Shaping a nanobody against the RusA endonuclease

The target was RusA, a crossover junction endodeoxyribonuclease from an unclassified tailed phage (Caudoviricetes), possibly represented by a single domain.

Target sequence: MKTYEFTLPWPPTSNHFHQPVVMRKGRKVYARNVTSKDVKKYQKEVKRIMDELGLSGEMISQDVVVSITMHPKTNHKFDRSNFLKAYEDALVKCGFFEDDHWIDYGYIRKGEKVAGGKLVIKVEVK

Starting nanobody: QVQLQESGGGLVQAGGSLRLSCAASGTTLIARLVGWYRQAPGKEREFVATIFGDISIDYADSVKGRFTISRDNAKNTVYLQMNSLKPEDTAVYYCAVDNPLSPRFGYWGQGTQVTVSS

A model of the two together, with the target as the first chain:
């Protein structure tokens, strides 16, 4: 069984992505959306990191168990589904995973706040 | 083993500028969360700025707009450009690099003194 452990930057997060809401005091409240530009920047930076770690191009195609400790910079709520998609897509894009078809999750937990935020990722190949 | 060396501290007049450097050996900073912290006499060490890649940069509210963190990957060095310095910025400034097994930074430099006179 092969195990990888590495740290990634906090992925781009969406605020609530909602249709415009009529504000009671005459102001609209707009949810800030995660743009494709933000995602592309994240993917480029993840590739740069994984290249430095020598892990780009592993092309893992076996089933894996992924465990994540999330260290946010704030206690603000965030969208976990977009969060997981962003890092998964980045690891596929850099060639660490061949695809994300069979990613089982071991644990996904919130760790202590860390200035700047980070993800600690452990990958176990079955 | 990871080693960090800060440099660029000194005495400067209020309103002036300094650029701190953190050079690393034993690790490559591009793949690490790197931060600047500071500690004034009799106070707890406080967060100043972090960088993790080009996309994950954060600042303490007290320094936003005045301080800029950056890196030079070829030199394996992280910088803190400090502009519009105030006497309250007087502190020992520390560079720190994360340890993936710790929720806090695992490696610290010796620190460099910054003194801002009025």
């Amino acid at each position: 069984m092969k195990t990888y452990e590495f740290t990634l930057p906090w992925p781009p997060t969406s605020n609530h992505f909602h249709q415009p809401v009529v504000m009671r005091k005459g102001r609209k409240v707009y949810a800030r959306n995660v743009t494709s530009k933000d995602v592309k920047k994240y993917q480029k930076e993840v590739k740069r990191i994984m290249d430095e770690l020598g892990l780009s191009g592993e092309m893992i195609s076996q089933d894996v168990v992924v465990s994540i400790t999330m260290h946010p910079k704030t206690n603000h709520k965030f969208d976990r589904s977009n969060f997981l998609k962003a890092y998964e897509d980045a690891l596929v894009k850099c060639g660490f995973f061949e695809d994300d078809h069979w990613i089982d999750y071991g644990y996904i937990r919130k760790g202590e706040k860390v200035a700047g935020g980070k993800l600690v990722i452990k990958v176990e190949v079955k | 083993q990871v080693q960090l060396q800060e440099s660029g501290g000194g005495l400067v007049q209020a309103g002036g500028s300094l650029r701190l450097s953190c050079a690393a050996s034993g690790t490559t900073l591009i793949a690490r969360l790197v931060g600047w912290y500071r500690q004034a006499p009799g106070k707890e060490r406080e967060f100043v700025a972090t960088i993790f890649g080009d996309i994950s940069i954060d600042y303490a509210d007290s320094v936003k707009g005045r301080f800029t963190i950056s890196r030079d990957n070829a030199k394996n060095t992280v910088y803190l450009q400090m502009n519009s310095l105030k006497p309250e910025d007087t502190a020992v400034y520390y560079c720190a690099v994360d340890n993936p097994l710790s929720p806090r930074f695992g490696y610290w430099g010796q620190g460099t003194q910054v003194t801002v006179s009025s």

The site combined a helix bearing Lys41, Glu45, Arg48, Ile49 and Glu52, the stretch from Thr7 to Pro9, and a loop and strand running from Glu112 to Lys118. The nanobody met it with all three CDR loops and some framework. Numbering runs sequentially along each chain, not by an antibody scheme. All structures and shifts in binding described here were predicted, and none was measured.

The first step put tryptophan in place of Phe52 in the nanobody's CDR2, and predicted affinity fell sharply. The phenylalanine had nestled among the target's Thr7, Leu8, Pro9, Ile49 and Lys118. With tryptophan, the complex could not be modelled reliably, suggesting that the larger ring was a poor fit there. The starting design remained the current lead.

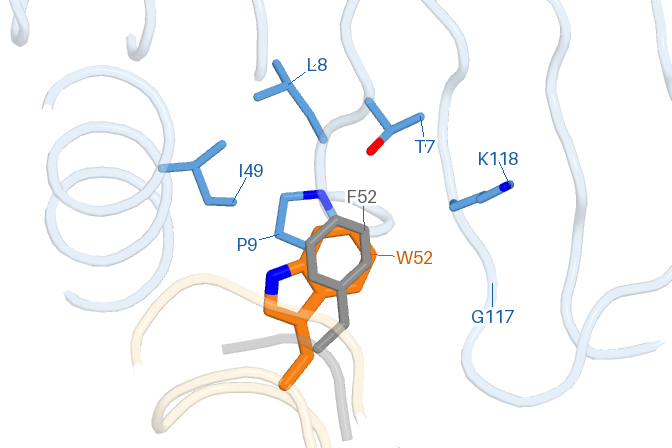
Tryptophan in place of Phe52 near target Thr7, Leu8, Pro9, Ile49 and Lys118, with the old side chain gray, the new one orange and target residues blue. These views use one predicted model apiece and draw its polar contacts as dashes; only those that persist from model to model count as bonds in the text.

With glycine in place of Arg104 in CDR3, predicted affinity rose, and this design became the current lead. The arginine had only grazed the target's Glu112, and glycine made no lasting contact, while the nanobody's Ile55 gained packing against target Pro9. Shedding a long, little-used side chain may have let the loop settle, though the contacts offer no clear explanation.

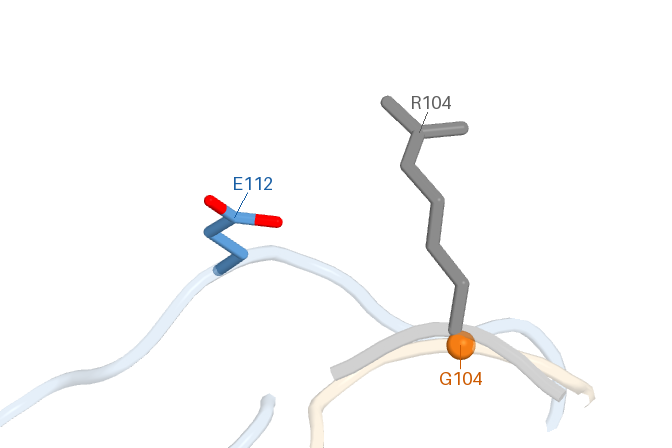
Glycine in place of Arg104, with target Glu112.

Aspartate in place of Ile30 in CDR1 brought a large fall in predicted affinity. Isoleucine had lain against Arg48 and Glu52 of the target helix. Aspartate formed a salt bridge and a backbone hydrogen bond with Arg48, but also set its negative charge beside Glu52. Elsewhere, despite some new contacts, the nanobody lost the salt bridge from its Arg71 to target Glu45 and some CDR2 packing. Repulsion and the loss of a nonpolar surface probably outweighed the new ion pair.

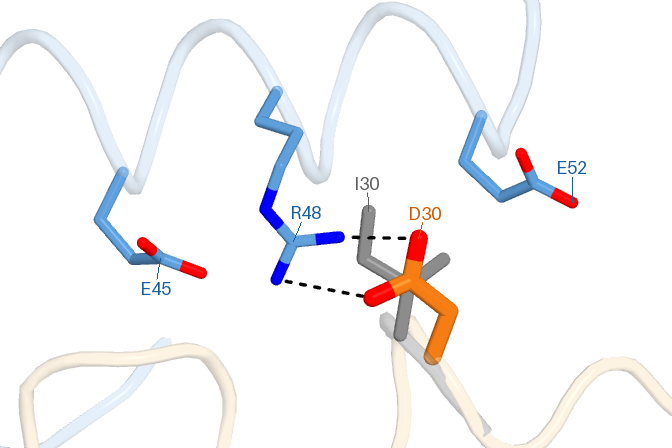
Aspartate in place of Ile30, with target Glu45, Arg48 and Glu52.

Next came arginine in place of Gly53 in CDR2, and predicted affinity again fell steeply. Glycine had just brushed the target's Glu45, and the variant had no dependable modelled position. Although nearby acids might seem to invite an arginine, there was probably too little room against the helix.

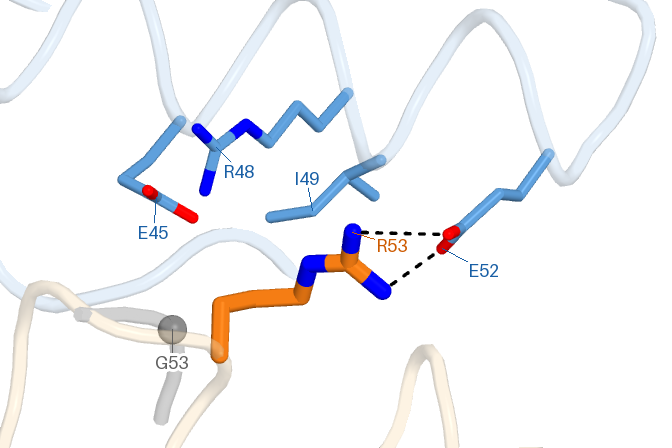
Arginine in place of Gly53, with target Glu45, Arg48, Ile49 and Glu52.

The following step combined leucine in place of Phe52 with serine in place of Asp54, and predicted affinity fell a long way. No trustworthy complex emerged. The pair removed both the aromatic ring beside target Pro9 and Ile49 and the carboxylate that had paired with target Arg48. Either loss could have mattered, and this step could not separate them.

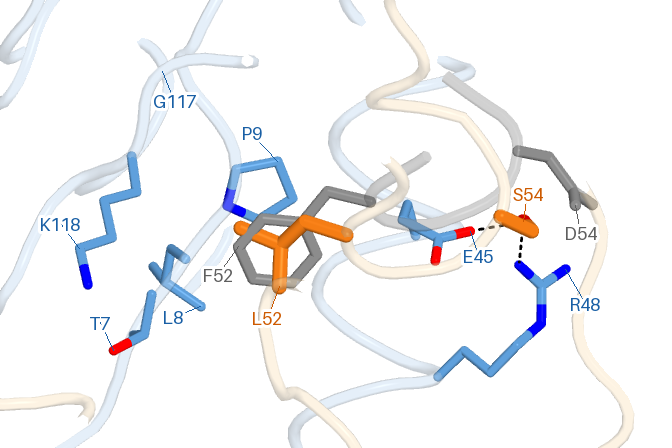
Leucine in place of Phe52 and serine in place of Asp54, with target Thr7, Leu8, Pro9, Glu45, Arg48 and Lys118.

In CDR3, phenylalanine in place of Asp98 together with leucine in place of Phe105 caused a large fall in predicted affinity. The aspartate had formed a salt bridge with target Lys118, whereas Phe105 had scarcely reached target Ala115. The variant's placement was too uncertain to interpret. Exchanging a charge partner for a bulky ring was the likelier cause, although neither change was tested alone.

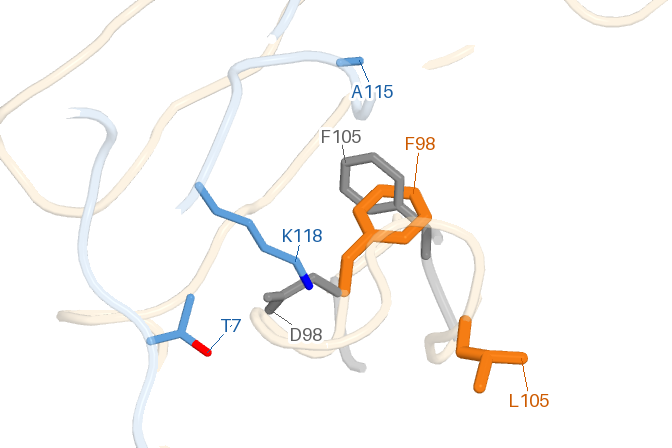
Phenylalanine in place of Asp98 and leucine in place of Phe105, laid onto the earlier design's pose, with target Thr7, Ala115 and Lys118.

Predicted affinity fell with proline in place of Asn99 in CDR3. Both residues made a backbone hydrogen bond to target Lys118, and the nanobody's Asp98 even gained packing on that lysine. The contacts therefore did not explain the fall; proline's rigid ring may have strained the loop.

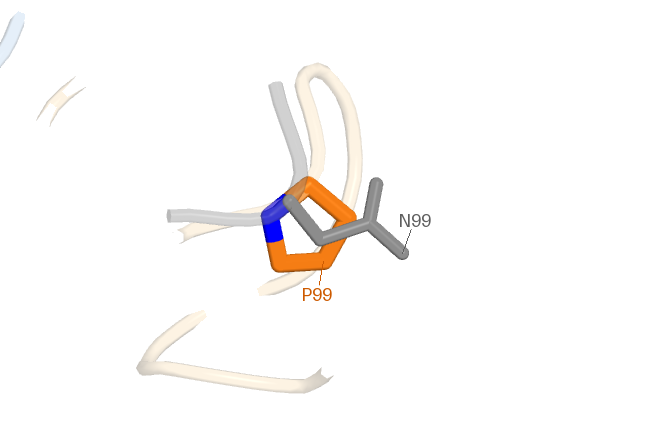
Proline in place of Asn99, with no target residue close enough to be drawn.

Arginine in place of Ser56 in CDR2 left predicted affinity about level. Serine had hydrogen-bonded to the backbone of target Gly116. Arginine instead bonded to the backbone of target Trp10 and rested against that residue, while the nanobody's Phe52 lost touch with target Ile49. Gains and losses apparently cancelled, and the current lead kept its serine.

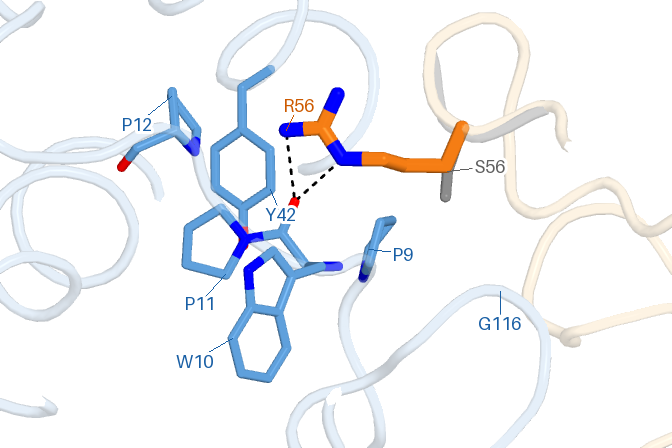
Arginine in place of Ser56, with target Pro9, Trp10, Tyr42 and Gly116.

Serine in place of Asn99 made little difference to predicted affinity and was not kept. The backbone hydrogen bond to target Lys118 persisted. Read alongside the proline result, this suggested that the position needed a suitable backbone shape more than a particular side chain.

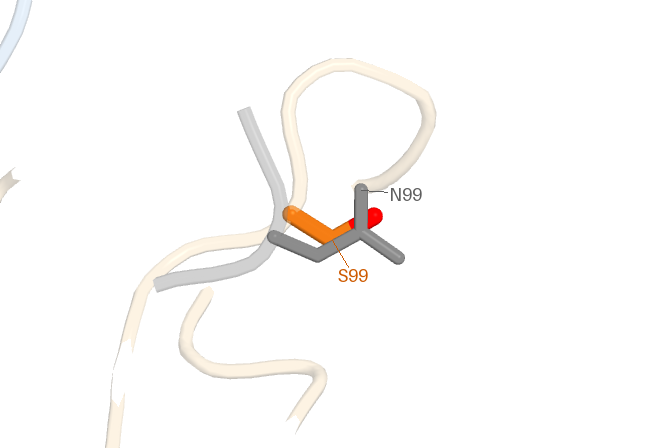
Serine in place of Asn99, with no target residue near enough to show.

When the change was glutamine in place of Asp98, predicted affinity fell. Glutamine still hydrogen-bonded to target Lys118 and lay against it, but being neutral it could not form the salt bridge. The nanobody's Asp58 also lost its salt bridge to target Lys73, and its Thr50 left target Gly116. New packing by the nanobody's Leu101 and Pro103 did not compensate. As with the earlier phenylalanine, the inference was that Lys118 was better served by an acid.

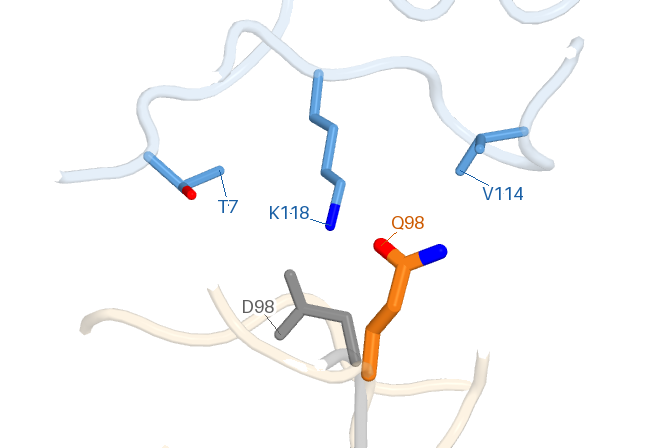
Glutamine in place of Asp98, with target Thr7, Val114 and Lys118.

Valine in place of Ile55 in CDR2 made predicted affinity rise, and the change joined Gly104 in the current lead. Valine touched the same target residues as isoleucine, namely Pro9, Lys41, Tyr42 and Glu45, and the nanobody's Pro103 gained contact with target His71. One methylene shorter but still branched and nonpolar, valine may have sat more comfortably between the helix and the proline.

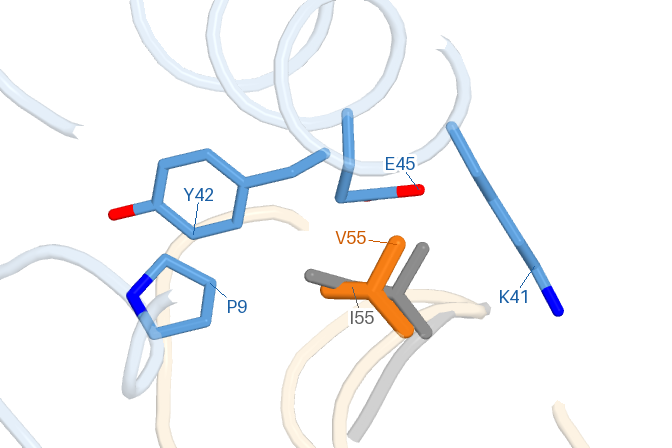
Valine in place of Ile55, with target Pro9, Lys41, Tyr42 and Glu45.

With isoleucine in place of Leu33 in CDR1, predicted affinity fell. Leucine in the current lead had only skimmed the target's Val114, Ala115, Gly117 and Lys118, whereas isoleucine packed against Lys118. The nanobody's Leu101 gained contact with target Phe6, but its Ala31 came away from target Leu53. Branching nearer the backbone may have nudged CDR1 out of position.

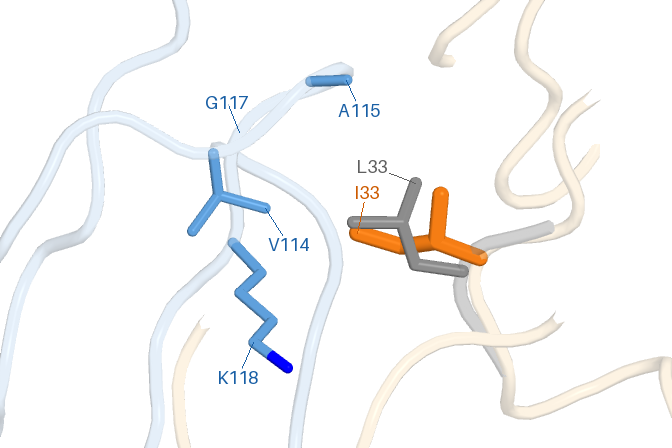
Isoleucine in place of Leu33, with target Val114, Ala115, Gly117 and Lys118.

Predicted affinity held steady with valine in place of Phe105 in CDR3, and the current lead stood. The ring's faint contact with target Ala115 disappeared at no evident cost. That tolerance added to the suspicion that losing Asp98, more than Phe105, had harmed the earlier double change.

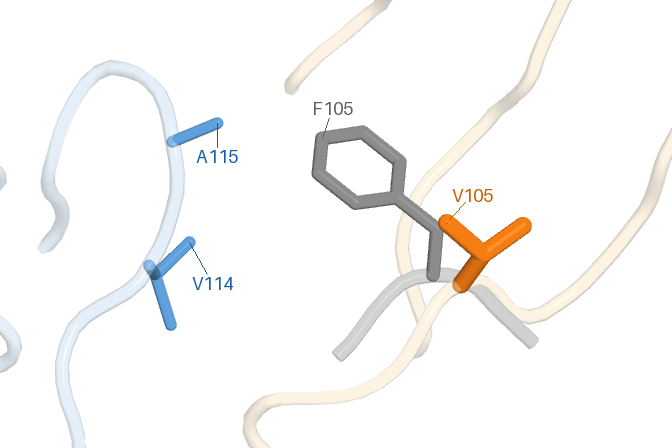
Valine in place of Phe105, with target Val114 and Ala115.

Asparagine in place of Asp54 in CDR2 also left predicted affinity essentially unchanged, and was not adopted. The backbone hydrogen bonds to target Lys41 and Glu45 survived. The salt bridge to target Arg48 went, but so did the like-charge encounter with Glu45, against which asparagine now packed. These effects plausibly balanced. Since the charge was dispensable, losing Phe52 looked the likelier problem in the earlier leucine and serine pair, though serine was never tried alone.

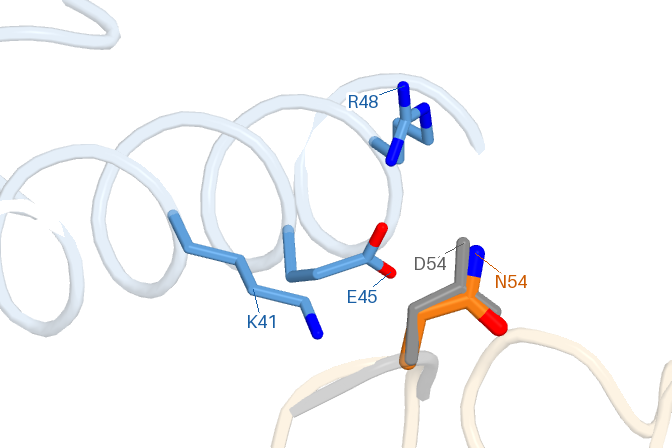
Asparagine in place of Asp54, with target Lys41, Glu45 and Arg48.

Tryptophan in place of Phe105 came together with alanine in place of Gly106, and predicted affinity rose. Both entered the current lead. Tryptophan, like phenylalanine, only grazed target Ala115, and neither residue at 106 held any contact. The nanobody's Leu101 gained packing on target Phe6. The pair may have steadied CDR3 indirectly, but neither change could be credited alone.

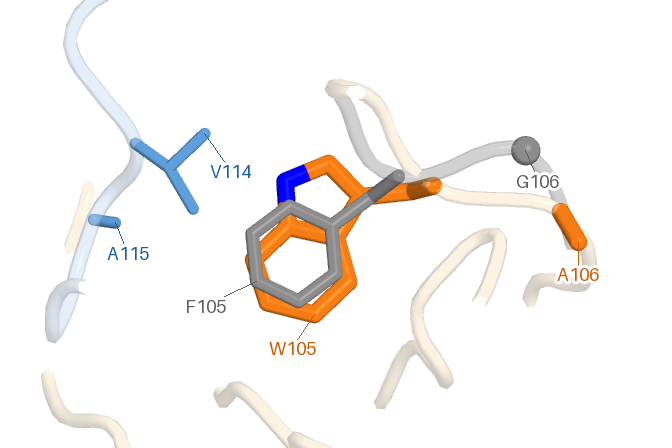
Tryptophan in place of Phe105 and alanine in place of Gly106, with target Val114 and Ala115.

Tryptophan in place of Phe52 was then tried on this newer lead, and predicted affinity fell sharply. This time the ring could be placed, and it touched the same target residues as phenylalanine: Thr7, Leu8, Pro9, Ile49 and Lys118. The nanobody's Ala31 gained contact with target Ile49 and Glu52, while its Leu101 lost target Val120. These shifts hardly explained so large a fall, but both tryptophan results were consistent with a space sized for phenylalanine.

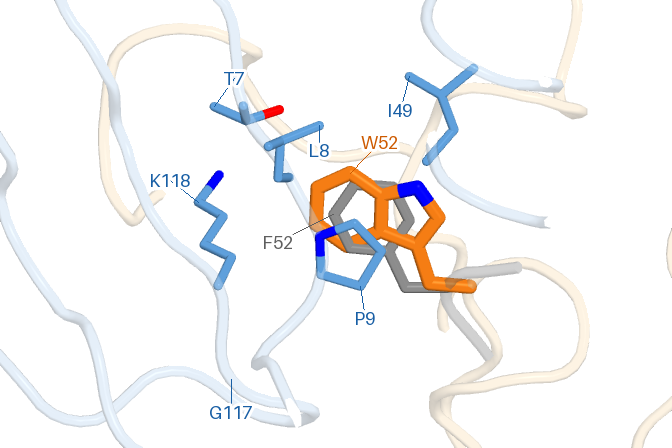
Tryptophan in place of Phe52, with target Thr7, Leu8, Pro9, Ile49, Gly117 and Lys118.

Serine in place of Pro100 in CDR3 barely moved predicted affinity and was not kept. It preserved the backbone hydrogen bond to target Thr7 and added one to target Lys118. Greater loop flexibility may have offset the extra bond.

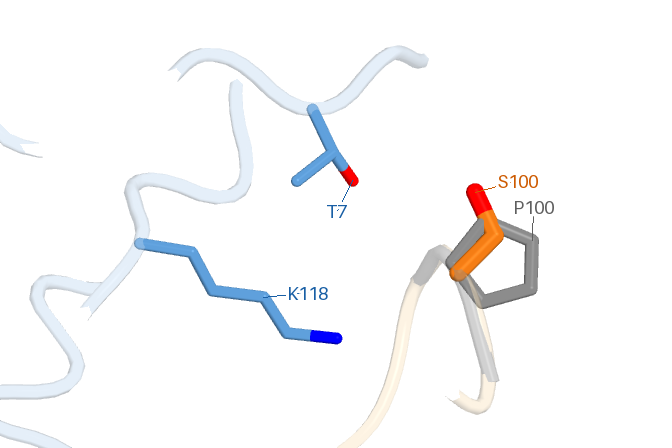
Serine in place of Pro100, with target Thr7 and Lys118.

The best design overall carried valine in place of Ile55, glycine in place of Arg104, tryptophan in place of Phe105 and alanine in place of Gly106. Its predicted affinity was far above that of the start, and its interface was modelled with confidence.

Final nanobody: QVQLQESGGGLVQAGGSLRLSCAASGTTLIARLVGWYRQAPGKEREFVATIFGDVSIDYADSVKGRFTISRDNAKNTVYLQMNSLKPEDTAVYYCAVDNPLSPGWAYWGQGTQVTVSS

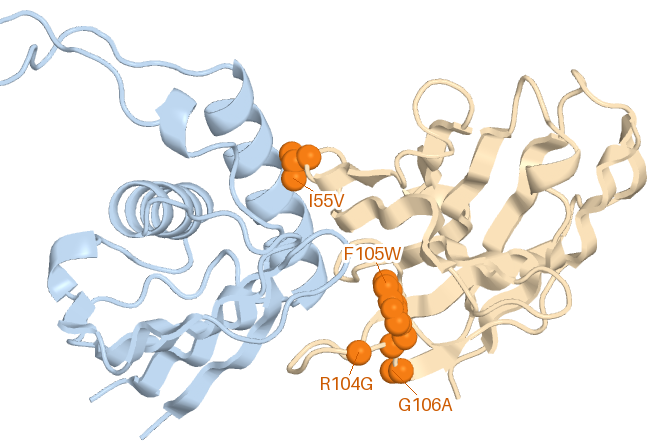
The whole final complex, target pale blue and nanobody pale orange, with side chains that differ from the start as orange spheres.

Against this target, the predictions favored a closely fitted CDR2: phenylalanine at nanobody position 52 among target Thr7, Leu8, Pro9 and Ile49, glycine at 53, and a compact valine at 55 against target Pro9 and Tyr42. In CDR1 they favored a nonpolar residue at 30 along the helix and leucine at 33. In CDR3 they favored an acid at 98 facing target Lys118, a backbone able to hydrogen-bond to that lysine and Thr7, glycine at 104, and tryptophan and alanine as a pair at 105 and 106. Nanobody positions 54, 56, 99 and 100 tolerated some polar alternatives.

The predictions argued against extra bulk at nanobody positions 52 and 53, an acid at 30 beside target Glu52, a neutral residue at 98, proline at 99 and isoleucine at 33. Throughout, a new salt bridge or hydrogen bond was no guarantee of higher predicted affinity, and the favored changes seemed to work by improving the fit around an existing interface.